# Side-chain chemistry at a minibinder interface with HigB

The site on the bacterial mRNA interferase HigB posed a mixed chemical problem. Nonpolar side chains lay among arginines and lysines, whose long stems can be packed against but whose charged tips need water or a polar partner. A 63-residue helical minibinder had to accommodate both. All structures and binding effects described here were computed rather than measured, and may be mistaken.

Target sequence: MQIIARRTLKAFWDVHPDAETPLAVWFKRVEKADWSGPQDVKDMFGSADFVADDRVIFNIGGNKYRLIVRVSYPFKRVMIKFVGTHKEYDKINPETV

Starting binder: DLELEVKKKIADMNEEALFDYMMGFPKEAKKKGMSKKETKRVKKILSKQMDKLVEEAEKHHPF

This is the structural model for those sequences.
């Protein structure tokens, strides 16, 4: 999958240094992946949650961070919509970011 | 020309707008009765433009 974009993750871990390793691991796994549908995502990330509009919610660094993406299966692309602490996640709507 | 129309339509889109356009494109292609060949060519145009936008943004984020 092509991820849009690494710079978004880097901006986050520049201010949350302990997020770098788990986000970098997530990025490398997804970059090498070829997802044809939500089941492929769930097989790779068992704790992933699926919400409206092809949005997927990942737990990063245990329960410290949330990552929300939109997935285009036809174009093999993943757009990062949100990355934040669990506290920041409580303030947003995952379906509209 | 279909390719020219698509290029004009996406020319001013940012990454988010272009991604939204790409998400809707498979359904629009089917609705318009586009051939497999036409659909493949347009998908290539959209993919190329997204790669360009991402690369340009990465050049302005050196650290």
């Amino acid at each position: 999958m092509q991820i849009i974009a690494r710079r978004t993750l880097k901006a986050f871990w520049d201010v949350h240094p302990d997020a770098e390793t788990p986000l970098a691991v997530w990025f490398k796994r997804v970059e090498k992946a070829d997802w044809s549908g939500p089941q492929d995502v769930k097989d790779m990330f068992g704790s992933a949650d699926f919400v409206a509009d092809d949005r997927v919610i990942f737990n990063i660094g245990g329960n410290k961070y949330r990552l929300i993406v939109r997935v285009s299966y036809p174009f093999k692309r993943v757009m990062i919509k949100f990355v934040g602490t669990h506290k920041e996640y409580d303030k947003i709507n995952p379906e509209t970011v | 020309d279909l390719e020219l129309e698509v290029k004009k339509k996406i020319a001013d889109m940012n990454e988010e707008a272009l991604f939204d356009y790409m998400m809707g494109f498979p359904k629009e292609a089917k609705k318009k009765g586009m051939s497999k060949k036409e659909t493949k060519r347009v998908k290539k145009i959209l993919s190329k433009q997204m790669d360009k936008l991402v690369e340009e943004a990465e050049k302005h984020h050196p650290f």

Each mutant was made from the running best, initially the starting binder, and its mutations were carried forward only where stated. All mutations were in the binder.

## Helix 2 and the target's strands

Predicted binding of the F19I, P26Y mutant showed a large loss relative to the running best. Binder F19 had rested against target R70, S72, R77 and M79, and binder P26 against target P74 and F75. The mutant could not be placed reliably. Losing a flat ring or crowding the target loop could each have been responsible.

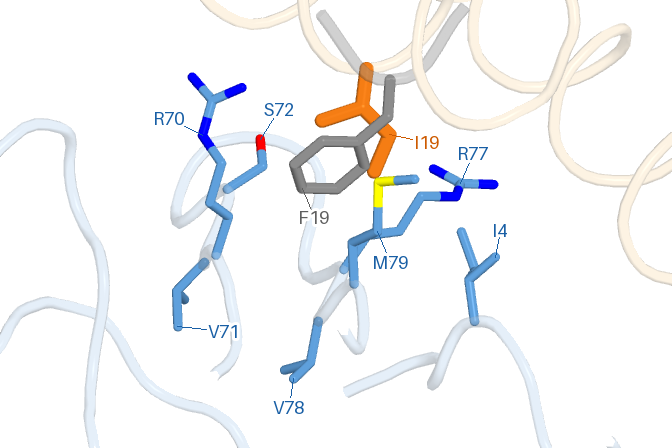
F19I is shown with the old side chain gray, the new one orange and target residues, including R70, S72, R77 and M79, blue. Only one of the repeated predictions is pictured each time, with dashes for its possible hydrogen bonds; a bond that most other predictions lack is treated as absent in the text.

With E15D, F19Q and K43L, predicted binding went down sharply. Binder E15 had formed a salt bridge with target R7, and binder K43 had lain against target F75. No dependable complex emerged. Glutamine was plausibly a poor substitute for the ring at position 19, although its effect was not isolated.

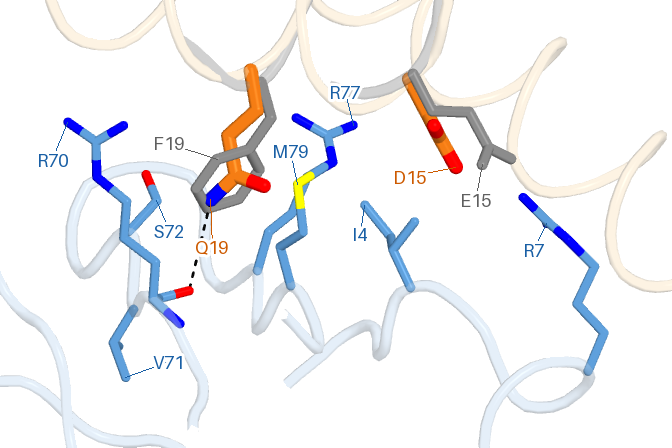
F19Q and E15D are shown with target R7, R70, R77 and M79.

The E15D, F19Y, F63W mutant, set against the running best, was a weaker predicted binder. Binder D15 kept the bridge to target R7, while binder Y19 kept the ring's packing and hydrogen-bonded to the backbone of target R70, S72 and R77. Binder W63 newly reached target R6, W13 and F27. These added contacts did not explain the decline.

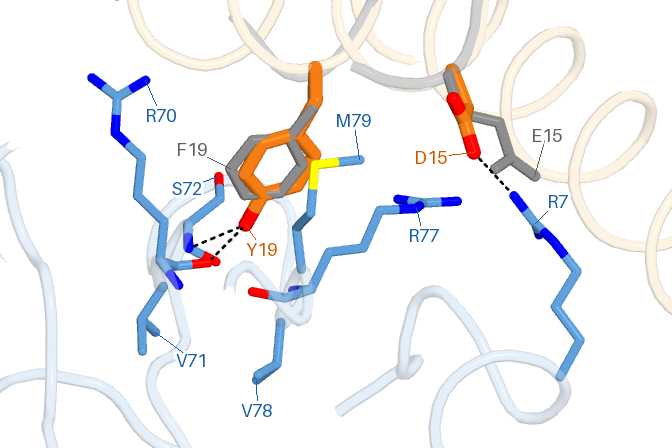
F19Y and E15D are shown with target R7, R70, S72 and R77.

Modelled binding after M22W, A57D and H61L was much weaker. Binder W22 still met target F75 and R77, binder D57 gained a salt bridge to target R7, and binder L61 spread across target R6, R7 and K10. However, binder P26 and L46 lost their hold on the target loop carrying F75, suggesting that the gains came with an unfavorable shift in position.

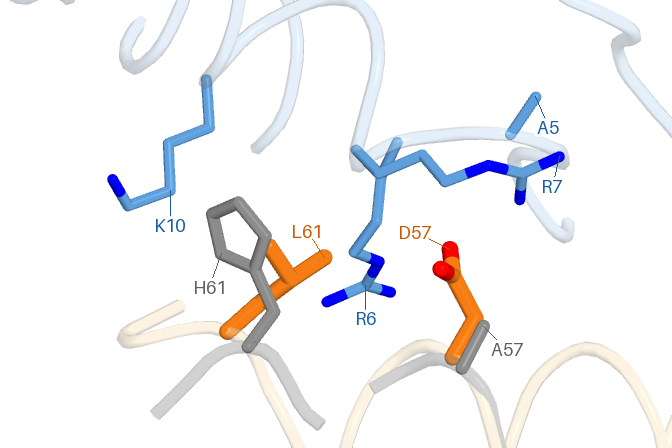
H61L and A57D are shown near target R6, R7 and K10, with the old binder laid onto the new pose.

For the F25I, P26L, S47A mutant, the computed result was a loss of binding. Binder L26 preserved the packing against target P74 and F75, but binder I25 gave up a marginal contact with F75. Binder A47 lacked serine's hydrogen bond to target R77, and binder M22 also left that arginine, so poorer support of R77 may have contributed.

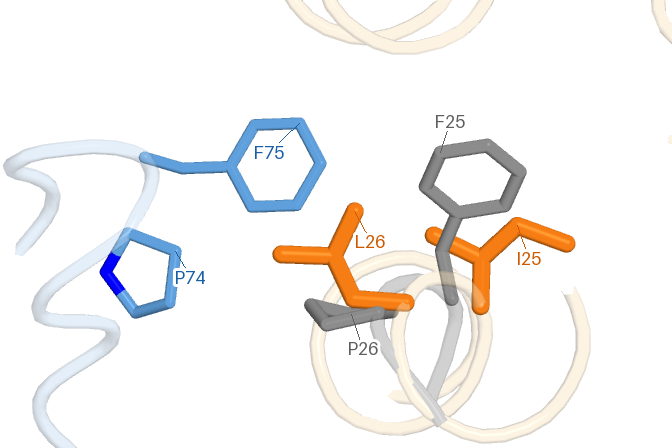
P26L and F25I are shown beside target P74 and F75.

## Helix 3 along target Q2, I4 and R77

When M50K and D51N were made, predicted binding fell steeply. Binder M50 had covered target I4, while binder D51 had hydrogen-bonded to target Q2 and paired with target R77. The mutant had no trustworthy placement, perhaps because it put a positive charge against a nonpolar residue on an already basic surface.

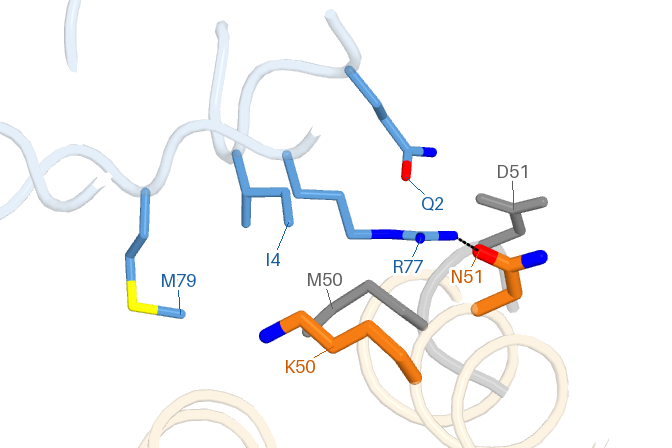
M50K and D51N are shown with target Q2, I4, R77 and M79.

The K43M, D51N, E55A mutant was a stronger predicted binder and became the running best. Binder M43 reached target P74 as well as F75, consistent with an uncharged chain suiting that nonpolar loop. Binder N51 hydrogen-bonded to target Q2 and R77, giving up the salt bridge, and position 55 made no lasting contact before or after. No single mutation could be credited, but the tolerance of D51N here pointed to M50K as the earlier liability.

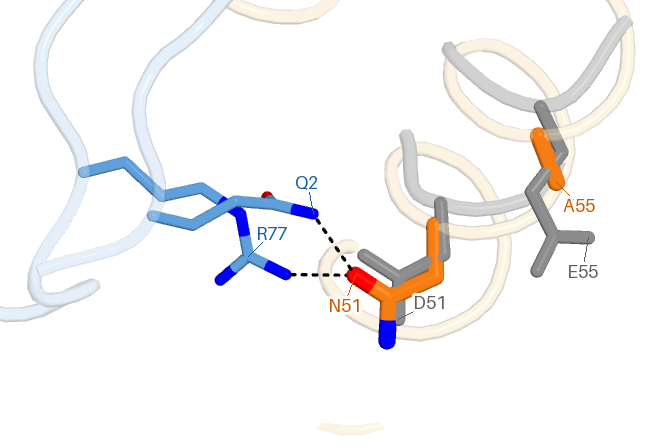
D51N and E55A are shown with target Q2 and R77.

Expected binding after N51D, V54A and F63W was weaker. Binder D51 restored the salt bridge to target R77, but binder A54 no longer reached target I4, and binder W63 lost the contact that phenylalanine had by then made with target R6. The recovered charge pair apparently did not offset the lost packing.

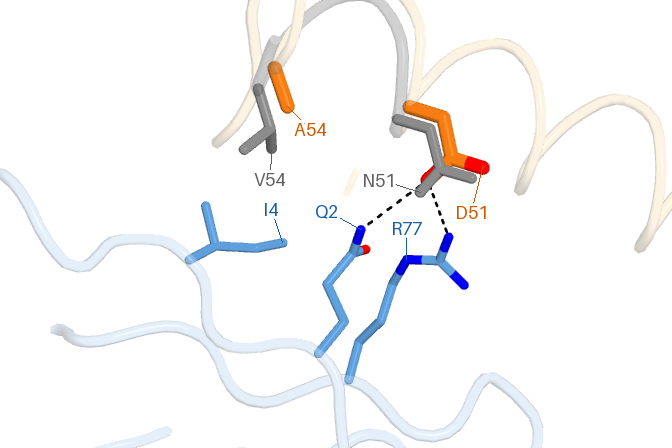
N51D and V54A are shown with target Q2, I4 and R77.

## Helix 2 and the binder's C-terminal end

The prediction for F19S, H61M and F63L was a large loss of binding. Binder H61 and F63 had leaned on target R7 and R6, respectively, and the mutant found no convincing pose. Serine could scarcely have filled the space of binder F19, though the loop mutations may also have mattered.

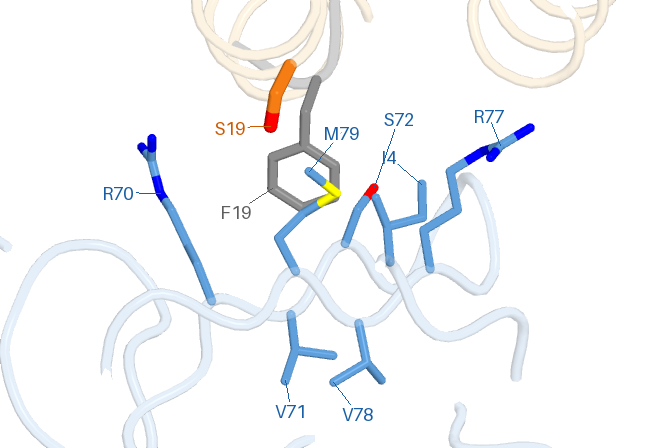
F19S is shown with target R70, S72, R77 and M79.

With E15D and M22I, modelled binding dropped greatly. Binder D15 retained glutamate's contacts with target I4 and R7. Binder I22 kept target F75 but lost R77, while binder P26 left target P74 and F75, and binder M43 left P74. The branched isoleucine may have seated helix 2 less well than flexible methionine.

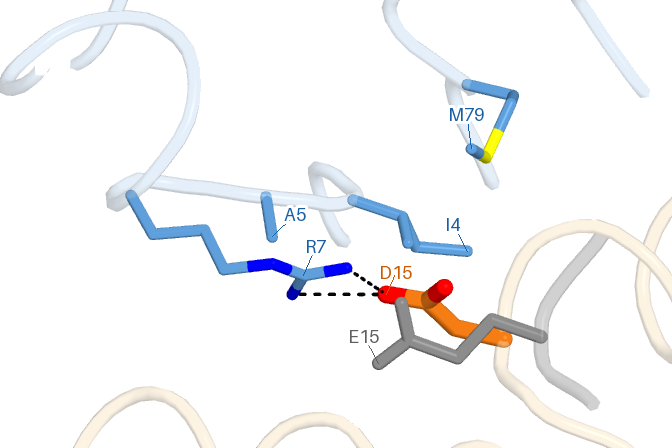
E15D is shown with target I4, A5, R7 and M79.

Set against the running best, the D1S, G24A, E58L mutant was a stronger predicted binder, and its mutations were carried forward. Binder E58 had only grazed target R7, whereas L58 lay against target R6, and binder F63 gained contact with target K10. Binder positions 1 and 24 remained off the interface. Leucine may have suited the arginine's stem, and alanine may have steadied helix 2, but these effects were not separated.

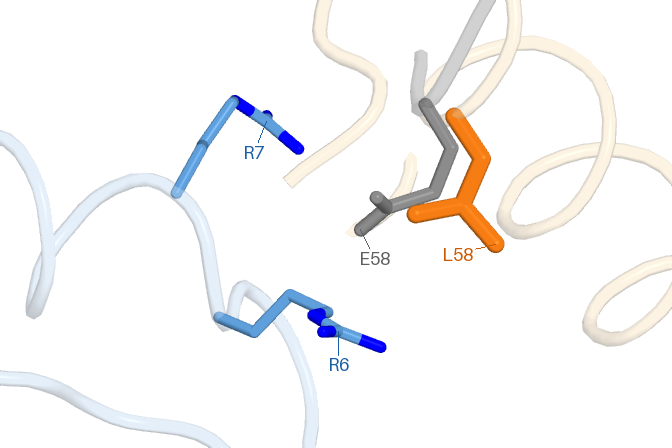
E58L is shown beside target R6 and R7.

Computed binding after E15R, L46A and F63Y was much weaker. Binder R15 still touched target I4 but lost the salt bridge to target R7, and binder A46 scarcely reached target F75, which leucine had covered. Binder Y63 stayed against target K10. Charge repulsion and lost nonpolar packing were both plausible causes.

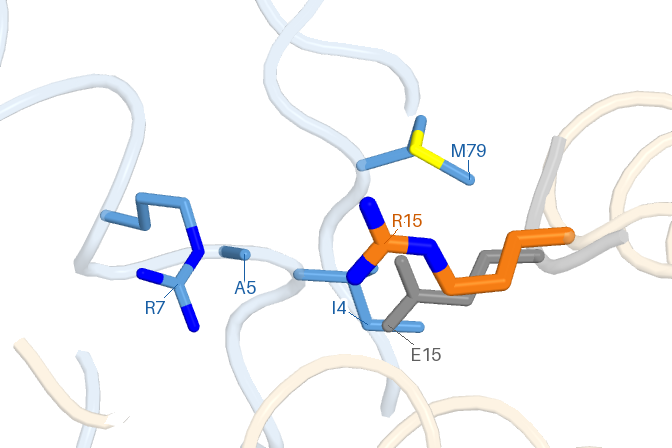
E15R is shown with target I4, A5, R7 and M79.

## The central patch and its surroundings

Predicted binding of the F19Q, M23W, F63D mutant showed a large loss. Binder M23 had fitted against target D54, R70, V71 and S72, next to binder F19, while binder F63 had met target K10. No reliable complex was obtained. Removing one ring while adding a bulkier one nearby probably spoiled the fit against the strands.

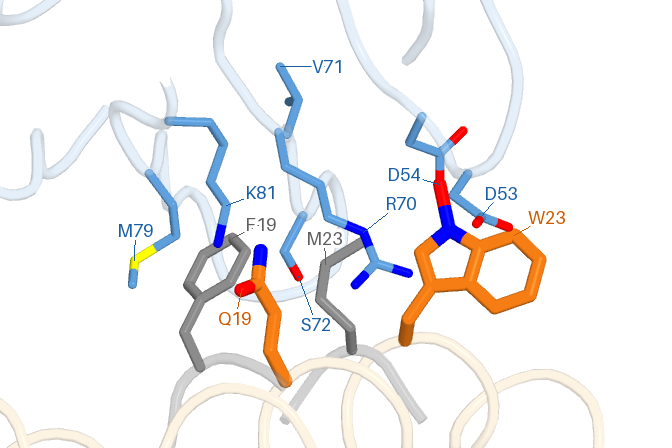
M23W and F19Q are shown with target D54, R70, V71, S72 and M79.

When M22R, L58F and F63L were introduced, expected binding went far down. Binder M22 had lain against target F75 and R77, and binder L58 and F63 against target R6 and K10. The mutant's position was uncertain. Arginine may have been repelled by target R77, although the losses in mutants with tryptophan or isoleucine at position 22 suggested that shape mattered too.

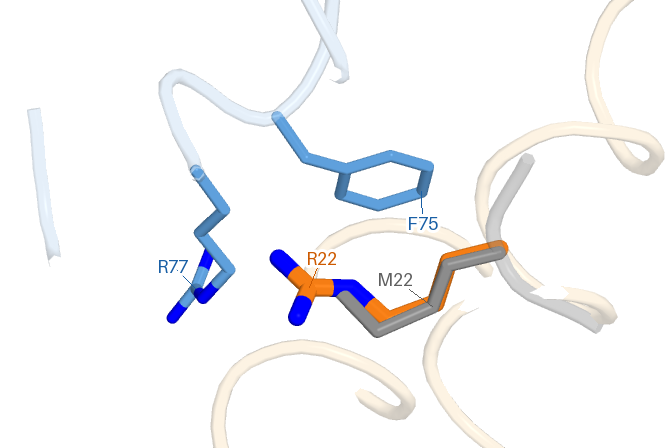
M22R is shown near target F75 and R77, with the mutant laid onto the earlier design's pose.

The P26W, M50W, N51Y mutant was a much weaker predicted binder than the running best. Binder P26 had contacted target P74 and F75, binder M50 had covered target I4 and R77, and binder N51 had hydrogen-bonded to target Q2 and R77. No credible arrangement remained, possibly because the large aromatic rings overfilled these spaces.

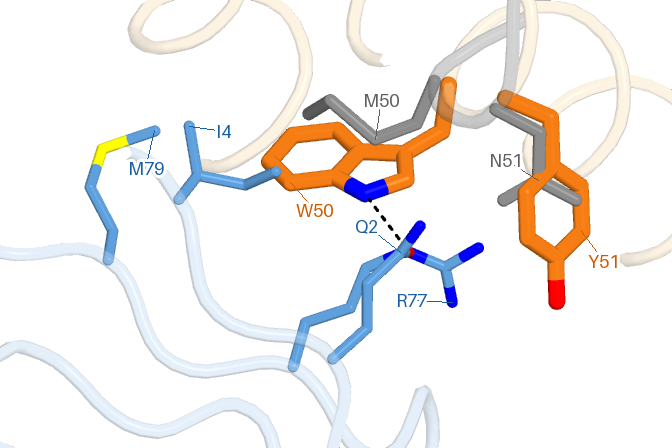
M50W and N51Y are shown with target Q2, I4, R77 and M79.

Modelled binding after K31R and K37A was stronger, and both mutations were kept. Neither position made a persistent target contact before or after. Elsewhere, binder E16, F19 and F63 gained packing against target M79, I4 and F27, respectively. The effect was presumably indirect, and the contacts did not reveal how it arose.

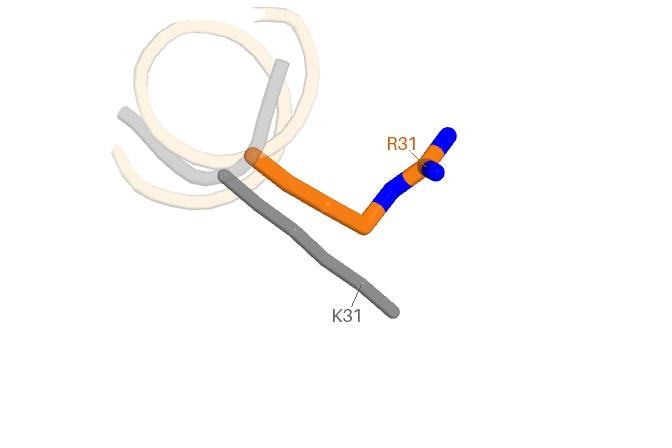
K31R is shown with no target residue close enough to be drawn.

## The assembled interface

The overall best design carried D1S, G24A, K31R, K37A, K43M, D51N, E55A and E58L. It was predicted to bind far better than the starting binder, and its interface was modelled with confidence.

Final binder: SLELEVKKKIADMNEEALFDYMMAFPKEAKRKGMSKAETKRVMKILSKQMNKLVAEALKHHPF

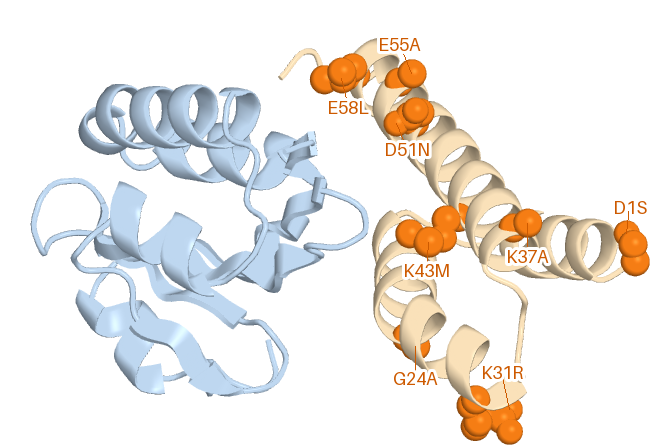
The whole final complex is shown with the target pale blue, the binder pale orange and side chains that differ from the start as orange spheres.

The predictions favored a conserved center on binder helix 2, with phenylalanine at 19 and flexible methionines at 22 and 23 covering the target surface around R70, S72, F75 and R77. Acidic binder residues E15, E16 and D20 paired with target R7, K81 and R70, respectively. Nonpolar binder residues P26, M43 and L46 surrounded the target's P74–F75 loop. On helix 3, binder S47 and N51 supplied hydrogen bonds to target R77, binder M50 covered target I4, and binder L58 met target R6. In the terminal loop, binder H61 rested on target R7, and binder F63 on target L9, W13 and F27.

Because mutations came in groups, these preferences remained inferences. The predictions disfavored mutants that removed the ring at binder position 19, put positive charge at 15, 22 or 50, trimmed 46, 47 or 54 to alanine, or forced large aromatics into 22, 23, 26 or 50. They favored leaving the center intact and making modest changes around it, including uncharged side chains at 43, 51 and 58.